Target: p2-like protein prophage tail protein X-like protein, possibly a single domain of it.

Target sequence: MAGSAVSYRSKEGDTVDEIVWRHYGSHVAGALETVLEANPGLADHGPFLPLGTLVQLPEIEVPKEAETVSLWD

Starting antibody Fv, with the heavy and light chains each numbered sequentially: VH: EVKLQQSGAELVKPGASVKLSCTASGFLMTDFAIHWVKQRPGQGLEWIGRIFARVDNLKYDPKFQGKATITVDMYSNIAYLRLTSLTSEDTAVYYCGRSELFIEISLWGAGTTVTVSS VL: DIELTQSPSSVPVTLGESVSISCRSSTSLSHEGEEDQLYWFLQRPGQSPQLLIYYASNRESGVSDRFSGSGSGTDFTLRISRVEAGDFGVYYCLQDLKLPQTFGSGTKLEIK

This is the structural model for those sequences.
């Protein structure tokens, strides 16, 4: 499973792309799009989030084939 | 085994530069934020900065701007701290550390001692 | 910069006793009373720091339940029950809410 369904409160200097990469990892295609859909208006903040922005990080199911990793090398 | 292995002690002259290394084993360094922390002899911990190399997100304490440069070689899985224009104030132990999104600096290297001596 | 002031600066403790140490922040580390961005570390003599507590009250994996964190906003406490020989060293709090991240001044736990 790529990432648990959790909420993250942004800290100074956070960007959405870093948060997504750190939570879901490099093996989750479409994670950024999924997070943006779960957080209306999040993309409007530019490269840095305002301090204390609540970011929903939904659970994303990883296809079983992708988890074998040979397809991602 | 998951670990951070730091390079050996450095004895350097004032005005010189030094490059410290921090090698990750058991994990990809680009999946985590990597921090550098300074500790002068007999004193507390001082945060230098951090990097998330996957997207090149780099932060420094302003006090270290121009003094310290943090980089990661993603191929070798090594983080570096370069210190320039060394003075006696730079004599310290330098730690690297790894953090997860929700958990700050849960893994530490053993530290590298830098001694700046004329 | 957020200043973290720890007290006391040192405290002698007898093995088996309990002790509390304090970290005060110059500004609130929470959002709406939640998600306090405060961490506790122990640095034993000659060693690198070890994470004990994250988000003010959550113990890191493998950390003894003799350690407990509490507090919110600007005032935080680390309680150490039934102090053991391995608990001596310097305790630091850290905040990562704002840049630069900052450590507290440290509290040295010494054998009495």
């Amino acid at each position: 499973m790529a990432g648990s369904a959790v909420s993250y409160r942004s800290k100074e200097g956070d960007t959405v792309d870093e948060i997504v990469w750190r939570h879901y990892g490099s093996h989750v295609a479409g994670a950024l799009e999924t997070v943006l859909e779960a957080n209306p208006g999040l993309a409007d903040h530019g490269p840095f989030l305002p301090l204390g922005t609540l970011v929903q990080l939904p659970e994303i199911e990883v296809p079983k084939e992708a988890e074998t990793v040979s397809l991602w090398d | 085994e998951v670990k951070l292995q730091q390079s050996g002690a450095e004895l350097v002259k004032p005005g010189a530069s030094v490059k410290l290394s921090c090698t990750a084993s058991g994990f990809l360094m680009t999946d985590f934020a990597i921090h550098w922390v300074k500790q002068r002899p007999g004193q507390g911990l001082e945060w230098i900065g951090r990097i998330f190399a996957r997207v090149d997100n780099l932060k420094y304490d302003p006090k270290f701007q121009g003094k310290a440069t943090i980089t990661v070689d993603m191929y070798s899985n090594i983080a570096y701290l370069r210190l320039t224009s060394l003075t006696s104030e730079d004599t310290a132990v330098y730690y690297c550390g790894r953090s997860e999104l929700f958990i700050e600096i849960s893994l530490w290297g053993a530290g590298t001692t830098v001694t700046v001596s004329s | 910069d957020i200043e973290l002031t720890q007290s006391p600066s040192s405290v002698p403790v007898t093995l088996g006793e309990s002790v509390s140490i304090s970290c005060r922040s110059s500004t609130s580390l929470s959002h709406e009373g939640e998600e306090d961005q405060l961490y506790w570390f122990l640095q034993r003599p000659g060693q690198s720091p070890q994470l004990l507590i994250y988000y003010a009250s959550n113990r890191e994996s493998g950390v003894s339940d003799r350690f407990s964190g509490s507090g919110s906003g600007t005032d935080f406490t680390l309680r150490i029950s039934r102090v053991e020989a391995g608990d001596f060293g310097v305790y630091y709090c850290l905040q990562d809410l704002k840049l630069p991240q900052t450590f507290g001044s440290g509290t040295k736990l010494e054998i009495k």

All structures and changes in binding described here were predicted by computation, and none was measured.

Trial 1 was heavy Phe52→Trp + light Tyr55→Leu, and predicted affinity fell sharply. Heavy Phe52, in CDR-H2, had rested against Glu18, Trp21 and Arg22 on a target helix, while light Tyr55, in CDR-L2, only grazed target Tyr8 and Lys11. The variant could not be placed reliably on the target, so its contacts were unknown. The larger indole may have crowded the helix, but the light-chain edit could also have been responsible. The starting design remained the parent sequence.

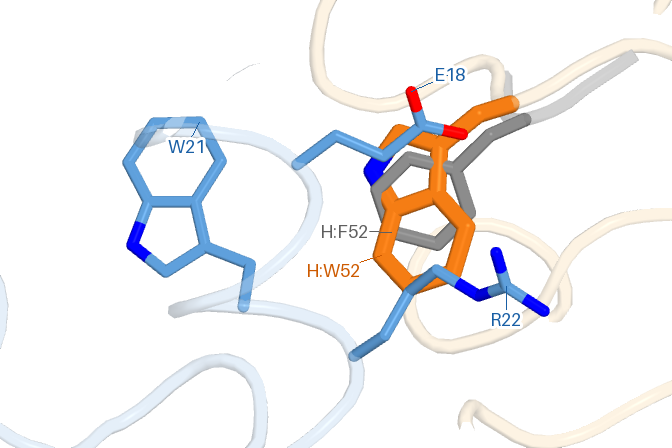
Heavy Phe52→Trp beside target Glu18, Trp21 and Arg22, with the old side chain gray, the new one orange and the target's residues blue. The close-ups each come from a single predicted structure, whose polar contacts are dashed; the description keeps to bonds found in a majority of the models.

Trial 2, light Glu35→Gln + light Tyr39→Trp, came out far behind in the prediction. In CDR-L1, Glu35 had formed a salt bridge with target Arg9, and Tyr39 a hydrogen bond with target Lys11. No dependable complex emerged for the variant. Glutamine lacks the charge and tryptophan the hydroxyl, so the pair plausibly took polar partners away from both basic residues at once. Neither edit was kept.

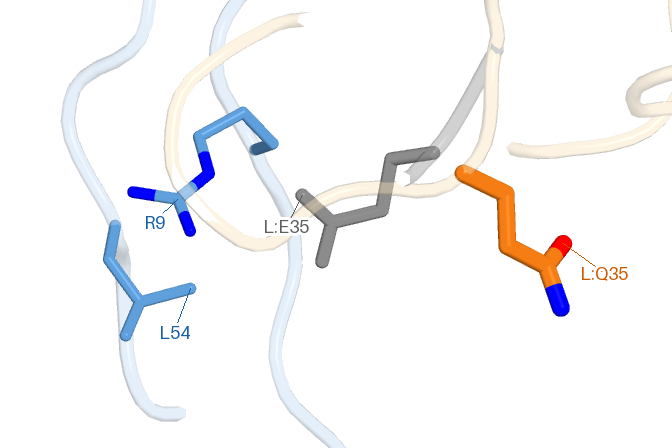
Light Glu35→Gln near target Arg9 and Leu54, with the variant laid onto the parent's pose.

With heavy Asp31→Tyr + heavy Arg50→Tyr in trial 3, predicted binding was much weaker. Asp31, in CDR-H1, had only brushed target Arg22, and Arg50, in CDR-H2, had held a like charge close to it. Removing that repulsion might have been expected to help, but the variant's placement was too uncertain to read. The added rings may have been too bulky beside the helix. The parent sequence stood.

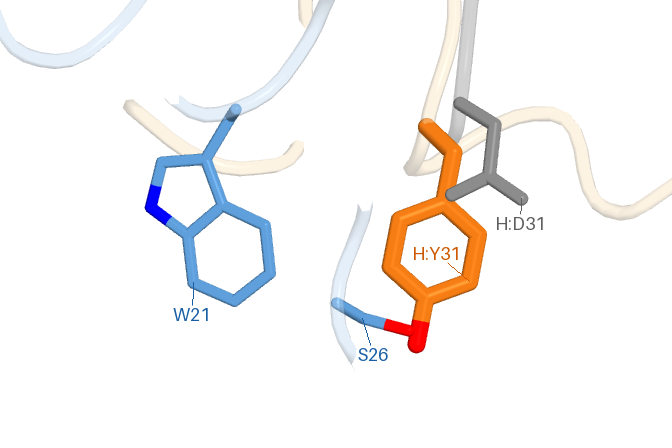
Heavy Asp31→Tyr near target Trp21 and Ser26, with the variant laid onto the parent's pose.

Trial 4 combined heavy Lys59→Thr + light His31→Asp, and predicted affinity was far lower. Heavy Lys59, in CDR-H2, had lain against Gly13 in a target loop, and light His31, in CDR-L1, against target Arg9 and Gly52. An aspartate near an arginine looks complementary, yet the model found no trustworthy binding arrangement. The old contacts did not explain so large a loss, and both edits were dropped.

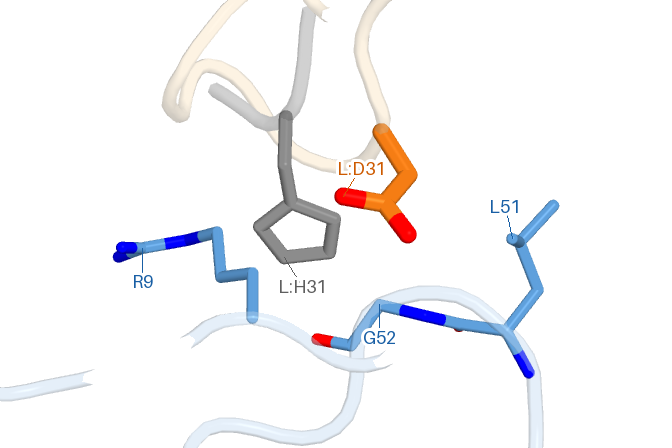
Light His31→Asp with target Arg9, Leu51 and Gly52.

In trial 5, heavy Val55→Gly + heavy Ser99→Ile lowered predicted affinity steeply. Val55, in CDR-H2, had covered target Asp17 and Glu18, and Ser99, in CDR-H3, had hydrogen-bonded to target Arg22. Again there was no reliable complex to inspect. Glycine offers no side chain for packing and isoleucine no hydroxyl, so either could have loosened the hold on the helix. The parent sequence was unchanged.

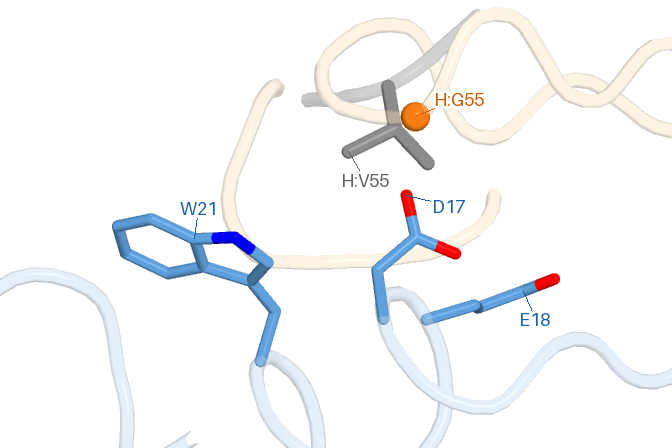
Heavy Val55→Gly with target Asp17, Glu18 and Trp21.

Trial 6 was heavy Asn57→Thr + heavy Ile105→Leu, and predicted affinity rose. Asn57, in CDR-H2, had both leaned on and hydrogen-bonded to target Glu18, and threonine kept just the hydrogen bond. Position 105, in CDR-H3, had no lasting contact with the target before or after, and the bond from heavy Ser99 to target Arg22 disappeared. These contacts did not account for the gain, which may have come from subtler changes in loop shape. Both edits entered the parent sequence.

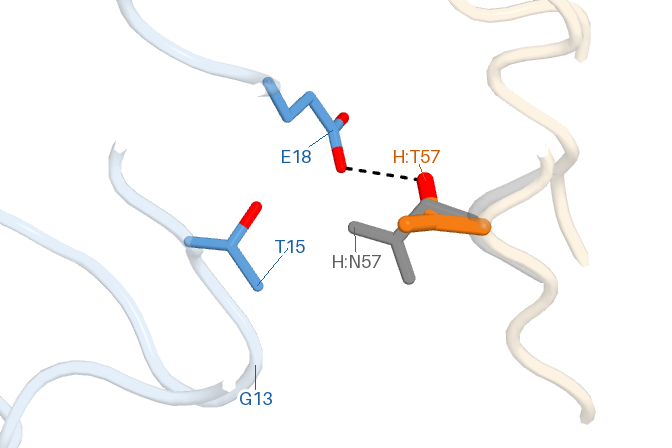
Heavy Asn57→Thr with target Gly13, Thr15 and Glu18.

For trial 7, light His31→Glu + light Leu97→Arg, predicted binding was about the same. Glu31 gave up the histidine's contacts with target Arg9 and Gly52. Light Glu35 lost its salt bridge to Arg9, while light Glu34 moved against that residue. In CDR-L3, Arg97 preserved the leucine's backbone-to-backbone hydrogen bond with target Glu12 and its packing on Leu51. A backbone bond needs no particular side chain, which may explain the tolerance there. The edits were not carried forward.

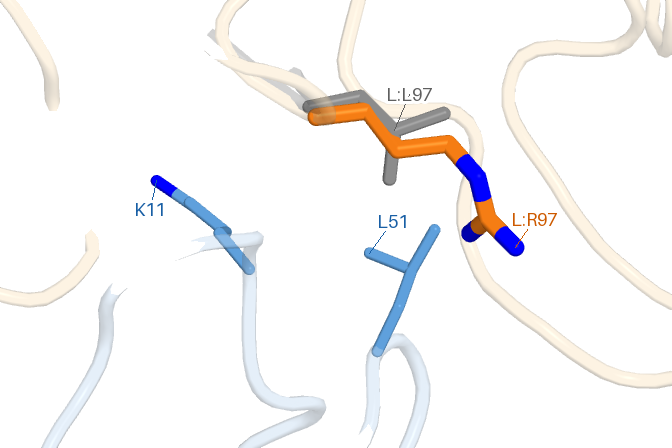
Light Leu97→Arg with target Lys11 and Leu51.

Trial 8, heavy Leu101→Asp + light Tyr55→Gly, came out behind in the prediction. Leu101, in CDR-H3, had nestled among target Tyr8, Ile19, Arg22 and His23, whereas aspartate made only a backbone hydrogen bond to Arg22. Heavy Phe102 shifted from target Val6 toward Ile19 and Arg22, heavy Glu100 lost its backbone bond to Arg22, and the light Glu35 salt bridge broke. Light Gly55 made no consistent contact. A carboxylate probably suited the largely nonpolar site around position 101 poorly, although the light-chain edit may have contributed. Both were discarded.

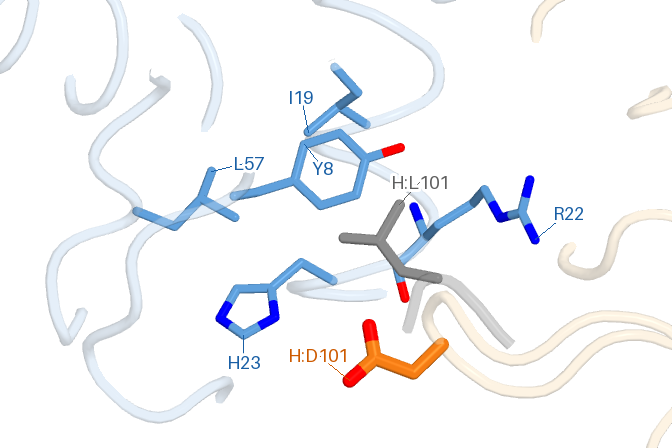
Heavy Leu101→Asp among target Tyr8, Ile19, Arg22, His23 and Leu57.

Predicted affinity was lower in trial 9, with heavy Phe52→Tyr + heavy Lys59→Asn. Tyr52 met the same target residues as phenylalanine, Glu18, Trp21 and Arg22, with no new hydrogen bond to the target, and Asn59 no longer reached target Gly13. Enclosing an unpartnered hydroxyl could have been costly, as could losing the lysine's contact or its charge near the acidic target residues. The trial did not separate these possibilities, and the parent sequence stayed.

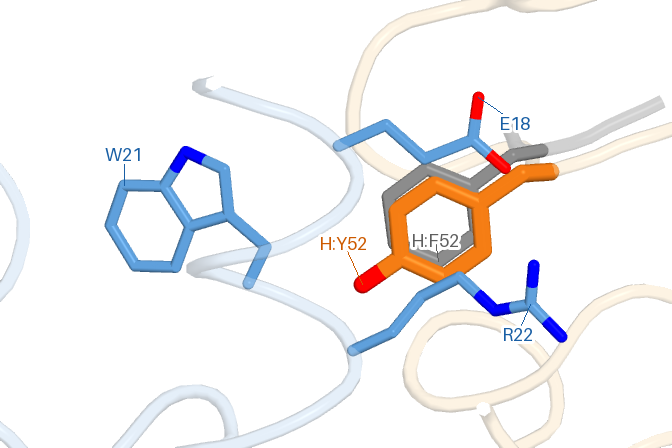
Heavy Phe52→Tyr with target Glu18, Trp21 and Arg22.

Trial 10 brought heavy Ser99→Thr + light Tyr55→Pro, and predicted binding was weaker. Heavy position 99 only skimmed target Arg22 with either side chain. Proline lost the tyrosine's faint contact with target Tyr8 and Lys11, and the hydrogen bond from light Tyr39 to Lys11 also vanished. Light Tyr55 may therefore have supported the residues around the lysine despite touching little itself. Neither edit was retained.

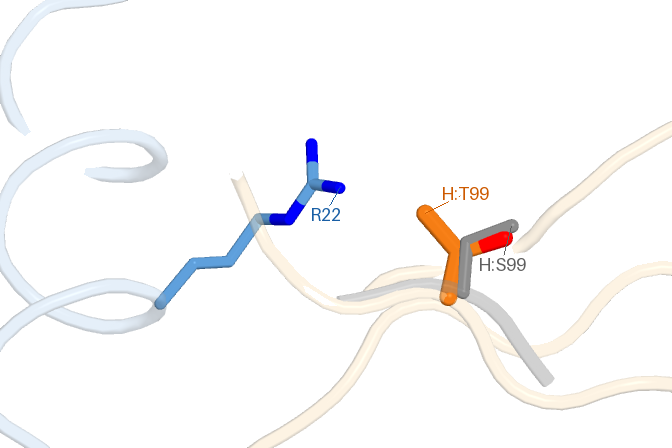
Heavy Ser99→Thr beside target Arg22.

In trial 11, heavy Leu101→Tyr + light Leu97→Ile, predicted affinity fell. Light Ile97 reproduced the leucine's contacts with target Glu12 and Leu51. Heavy Tyr101 lay against target Arg22 and His23, bonding to Arg22 through the backbone and also to His23, but it lost Tyr8 and Ile19. Heavy Phe102 shifted as it had with aspartate at 101, and the same bonds from heavy Glu100 and light Glu35 broke. The repeated pattern suggested that leucine's fit mattered more than added hydrogen bonds. The parent sequence was kept.

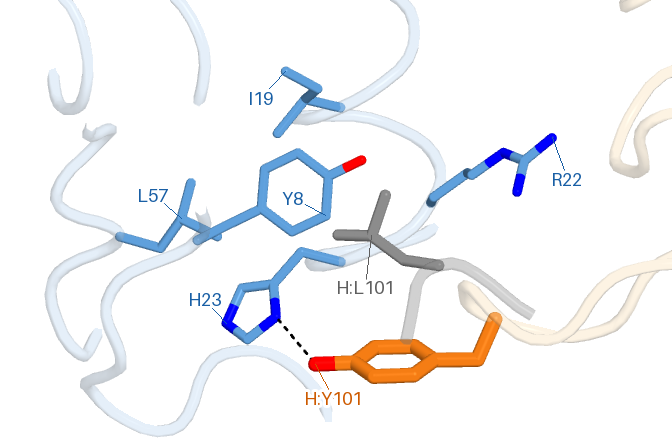
Heavy Leu101→Tyr among target Tyr8, Ile19, Arg22, His23 and Leu57.

Heavy Asp31→Thr + light Leu99→Arg put trial 12 behind in the prediction. Heavy position 31 remained peripheral. Light Arg99, in CDR-L3, kept the leucine's packing and backbone hydrogen bond with target Glu12 but formed no salt bridge to it. Nearby, target Lys11 traded its bond with light Tyr39 for a salt bridge with heavy Glu104. Target Arg9 lost light His31 and Glu35 and gained light Glu34, while His31 bonded to the backbone of target Leu51. The new arrangement apparently did not repay the lost contacts, and the edits were set aside.

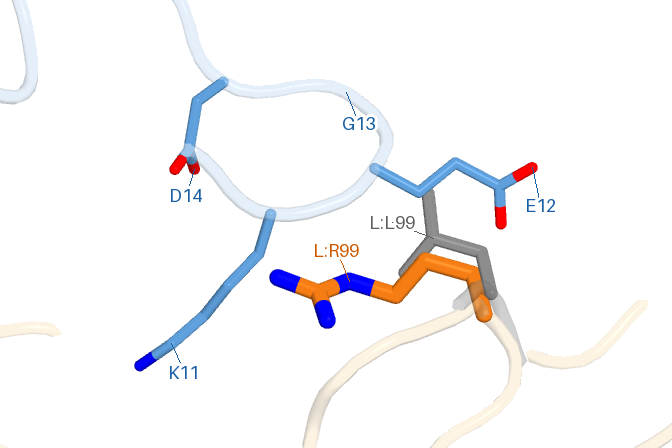
Light Leu99→Arg with target Lys11, Glu12, Gly13 and Asp14.

Trial 13 was heavy Ala33→His + heavy Val55→Leu, and predicted binding was stronger. Ala33, in CDR-H1, had scarcely reached target Arg22, whereas histidine packed against it and hydrogen-bonded to Glu18. Leu55 spread across target Asp17, Glu18 and Trp21, where the parent's valine had covered only Glu18. Heavy Arg50 lost a salt bridge with Glu18 but also its like-charge approach to Arg22, and heavy Lys59 left Gly13. Fuller coverage of the helix and less repulsion probably outweighed the losses, though neither edit was tested alone. Both joined the parent sequence.

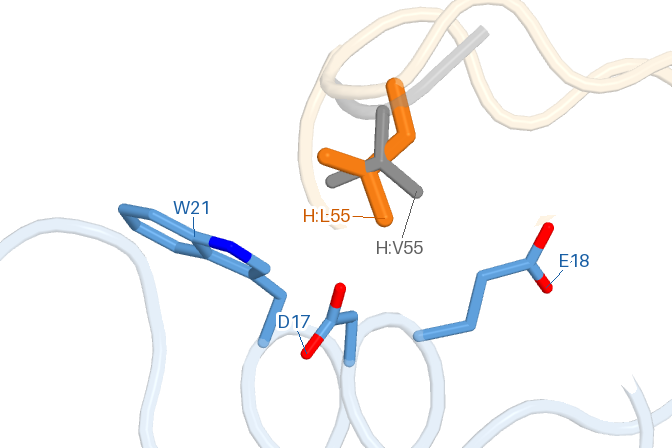
Heavy Val55→Leu with target Asp17, Glu18 and Trp21.

With heavy Ser99→Ala + light Asp96→Gly in trial 14, predicted affinity was far lower. Heavy Ser99 had been only marginally in touch with target Arg22, but light Asp96, in CDR-L3, had packed against target Lys11 and formed a salt bridge with it. The variant gave no credible complex. Loss of that charge pair was the likelier cause, although every variant altered at heavy 99 had also fallen behind. The parent sequence held.

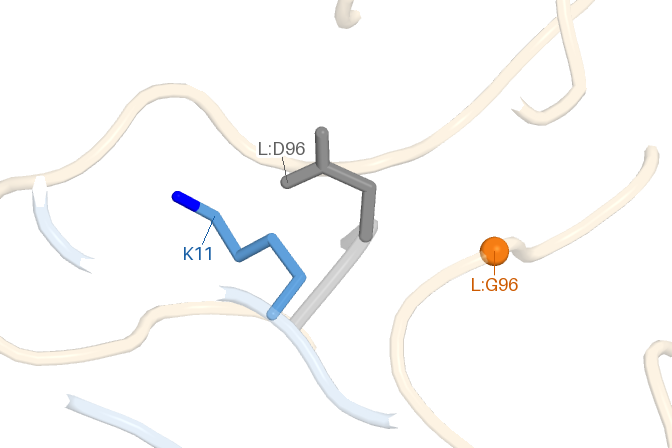
Light Asp96→Gly beside target Lys11.

Trial 15, light His31→Leu + light Lys98→Tyr, left predicted affinity essentially unchanged. Leu31 took over the packing on target Arg9 and Gly52, and Tyr98, in CDR-L3, lay against target Leu51 as lysine had. Light Glu35 lost its salt bridge as light Glu32 moved against Arg9, and light Leu97 replaced Gln37 in packing on target Lys11. This part of the interface seemed to accept several arrangements without rewarding the more hydrophobic one. The edits were not adopted.

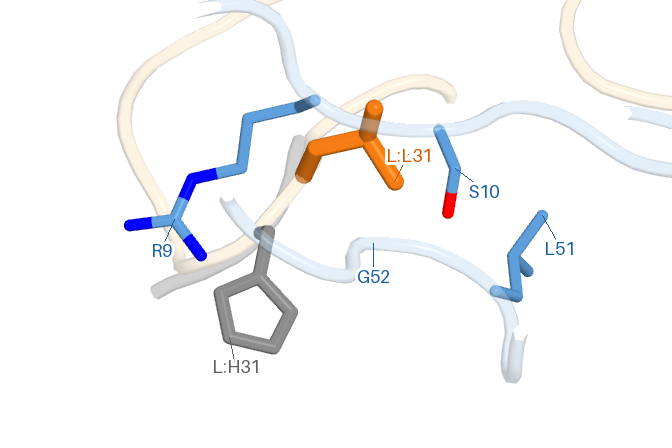
Light His31→Leu with target Arg9, Ser10, Leu51 and Gly52.

Trial 16, heavy Asp31→Gly + heavy Thr57→Val, came out about level in the prediction. Asp31 had only grazed target Trp21, Arg22 and Ser26, so glycine had little to lose. Valine, shaped like threonine but without the hydroxyl, gave up the hydrogen bond to target Glu18, while heavy His33 gained packing on that residue. The bond from position 57 thus appeared dispensable, perhaps because His33 also partnered Glu18. The parent sequence remained.

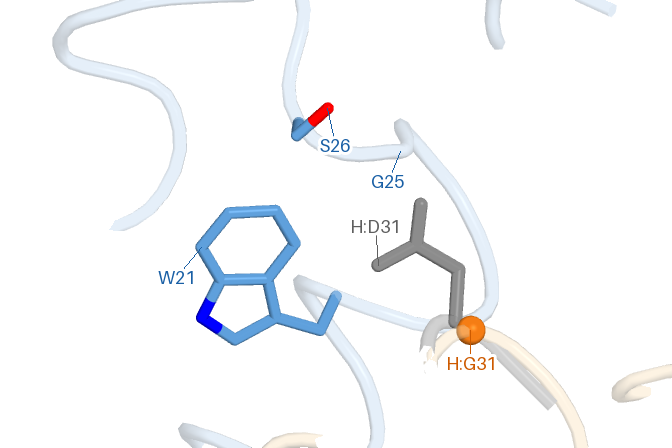
Heavy Asp31→Gly near target Trp21, Gly25 and Ser26.

The best design overall was that of trial 13, carrying heavy Ala33→His + Val55→Leu + Asn57→Thr + Ile105→Leu with the light chain unchanged. Its predicted affinity was higher than the starting design's, and its interface was modelled with moderate confidence.

Final sequence: VH: EVKLQQSGAELVKPGASVKLSCTASGFLMTDFHIHWVKQRPGQGLEWIGRIFARLDTLKYDPKFQGKATITVDMYSNIAYLRLTSLTSEDTAVYYCGRSELFIELSLWGAGTTVTVSS VL: DIELTQSPSSVPVTLGESVSISCRSSTSLSHEGEEDQLYWFLQRPGQSPQLLIYYASNRESGVSDRFSGSGSGTDFTLRISRVEAGDFGVYYCLQDLKLPQTFGSGTKLEIK

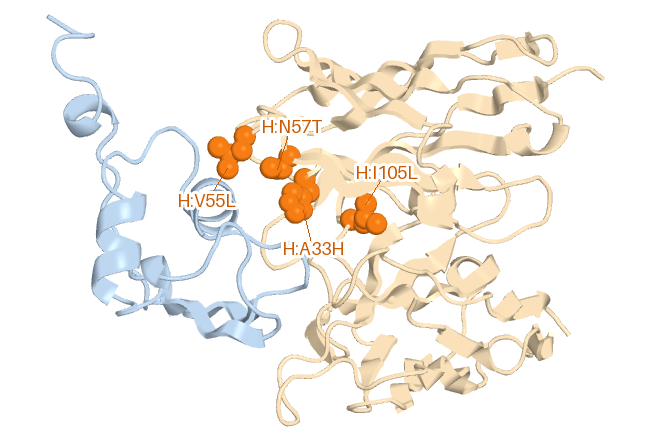
The whole final complex, with the target pale blue, the binder pale orange and the side chains that differ from the start as orange spheres.

The predictions, all drawn from paired edits, favored close coverage of the target helix from Asp17 to His23. This came from histidine at heavy 33 bonding to Glu18, phenylalanine at heavy 52, leucine at heavy 55 and a small branched residue at heavy 57, with heavy Arg54 against Trp21. In CDR-H3 they favored leucine at heavy 101, reaching Tyr8 and Ile19, with Phe102 along the target strand from Val6 to Tyr8. On the light chain they favored an acidic residue at 96 and a tyrosine hydroxyl at 39 for target Lys11, with the backbone at 97 and 99 bonding to Glu12. The contacts around target Arg9 were more negotiable, and the light Glu35 salt bridge could be lost at no net predicted cost.

The predictions argued against aspartate or tyrosine at heavy 101, larger or more polar rings at heavy 52, and stripping target Lys11 of its partners. Variants that replaced heavy Ser99, heavy Lys59 or light Tyr55 also consistently came out behind, so those were best left alone despite their sparse contacts. Adding a charge merely because an opposite one lay nearby on the target brought no predicted gain.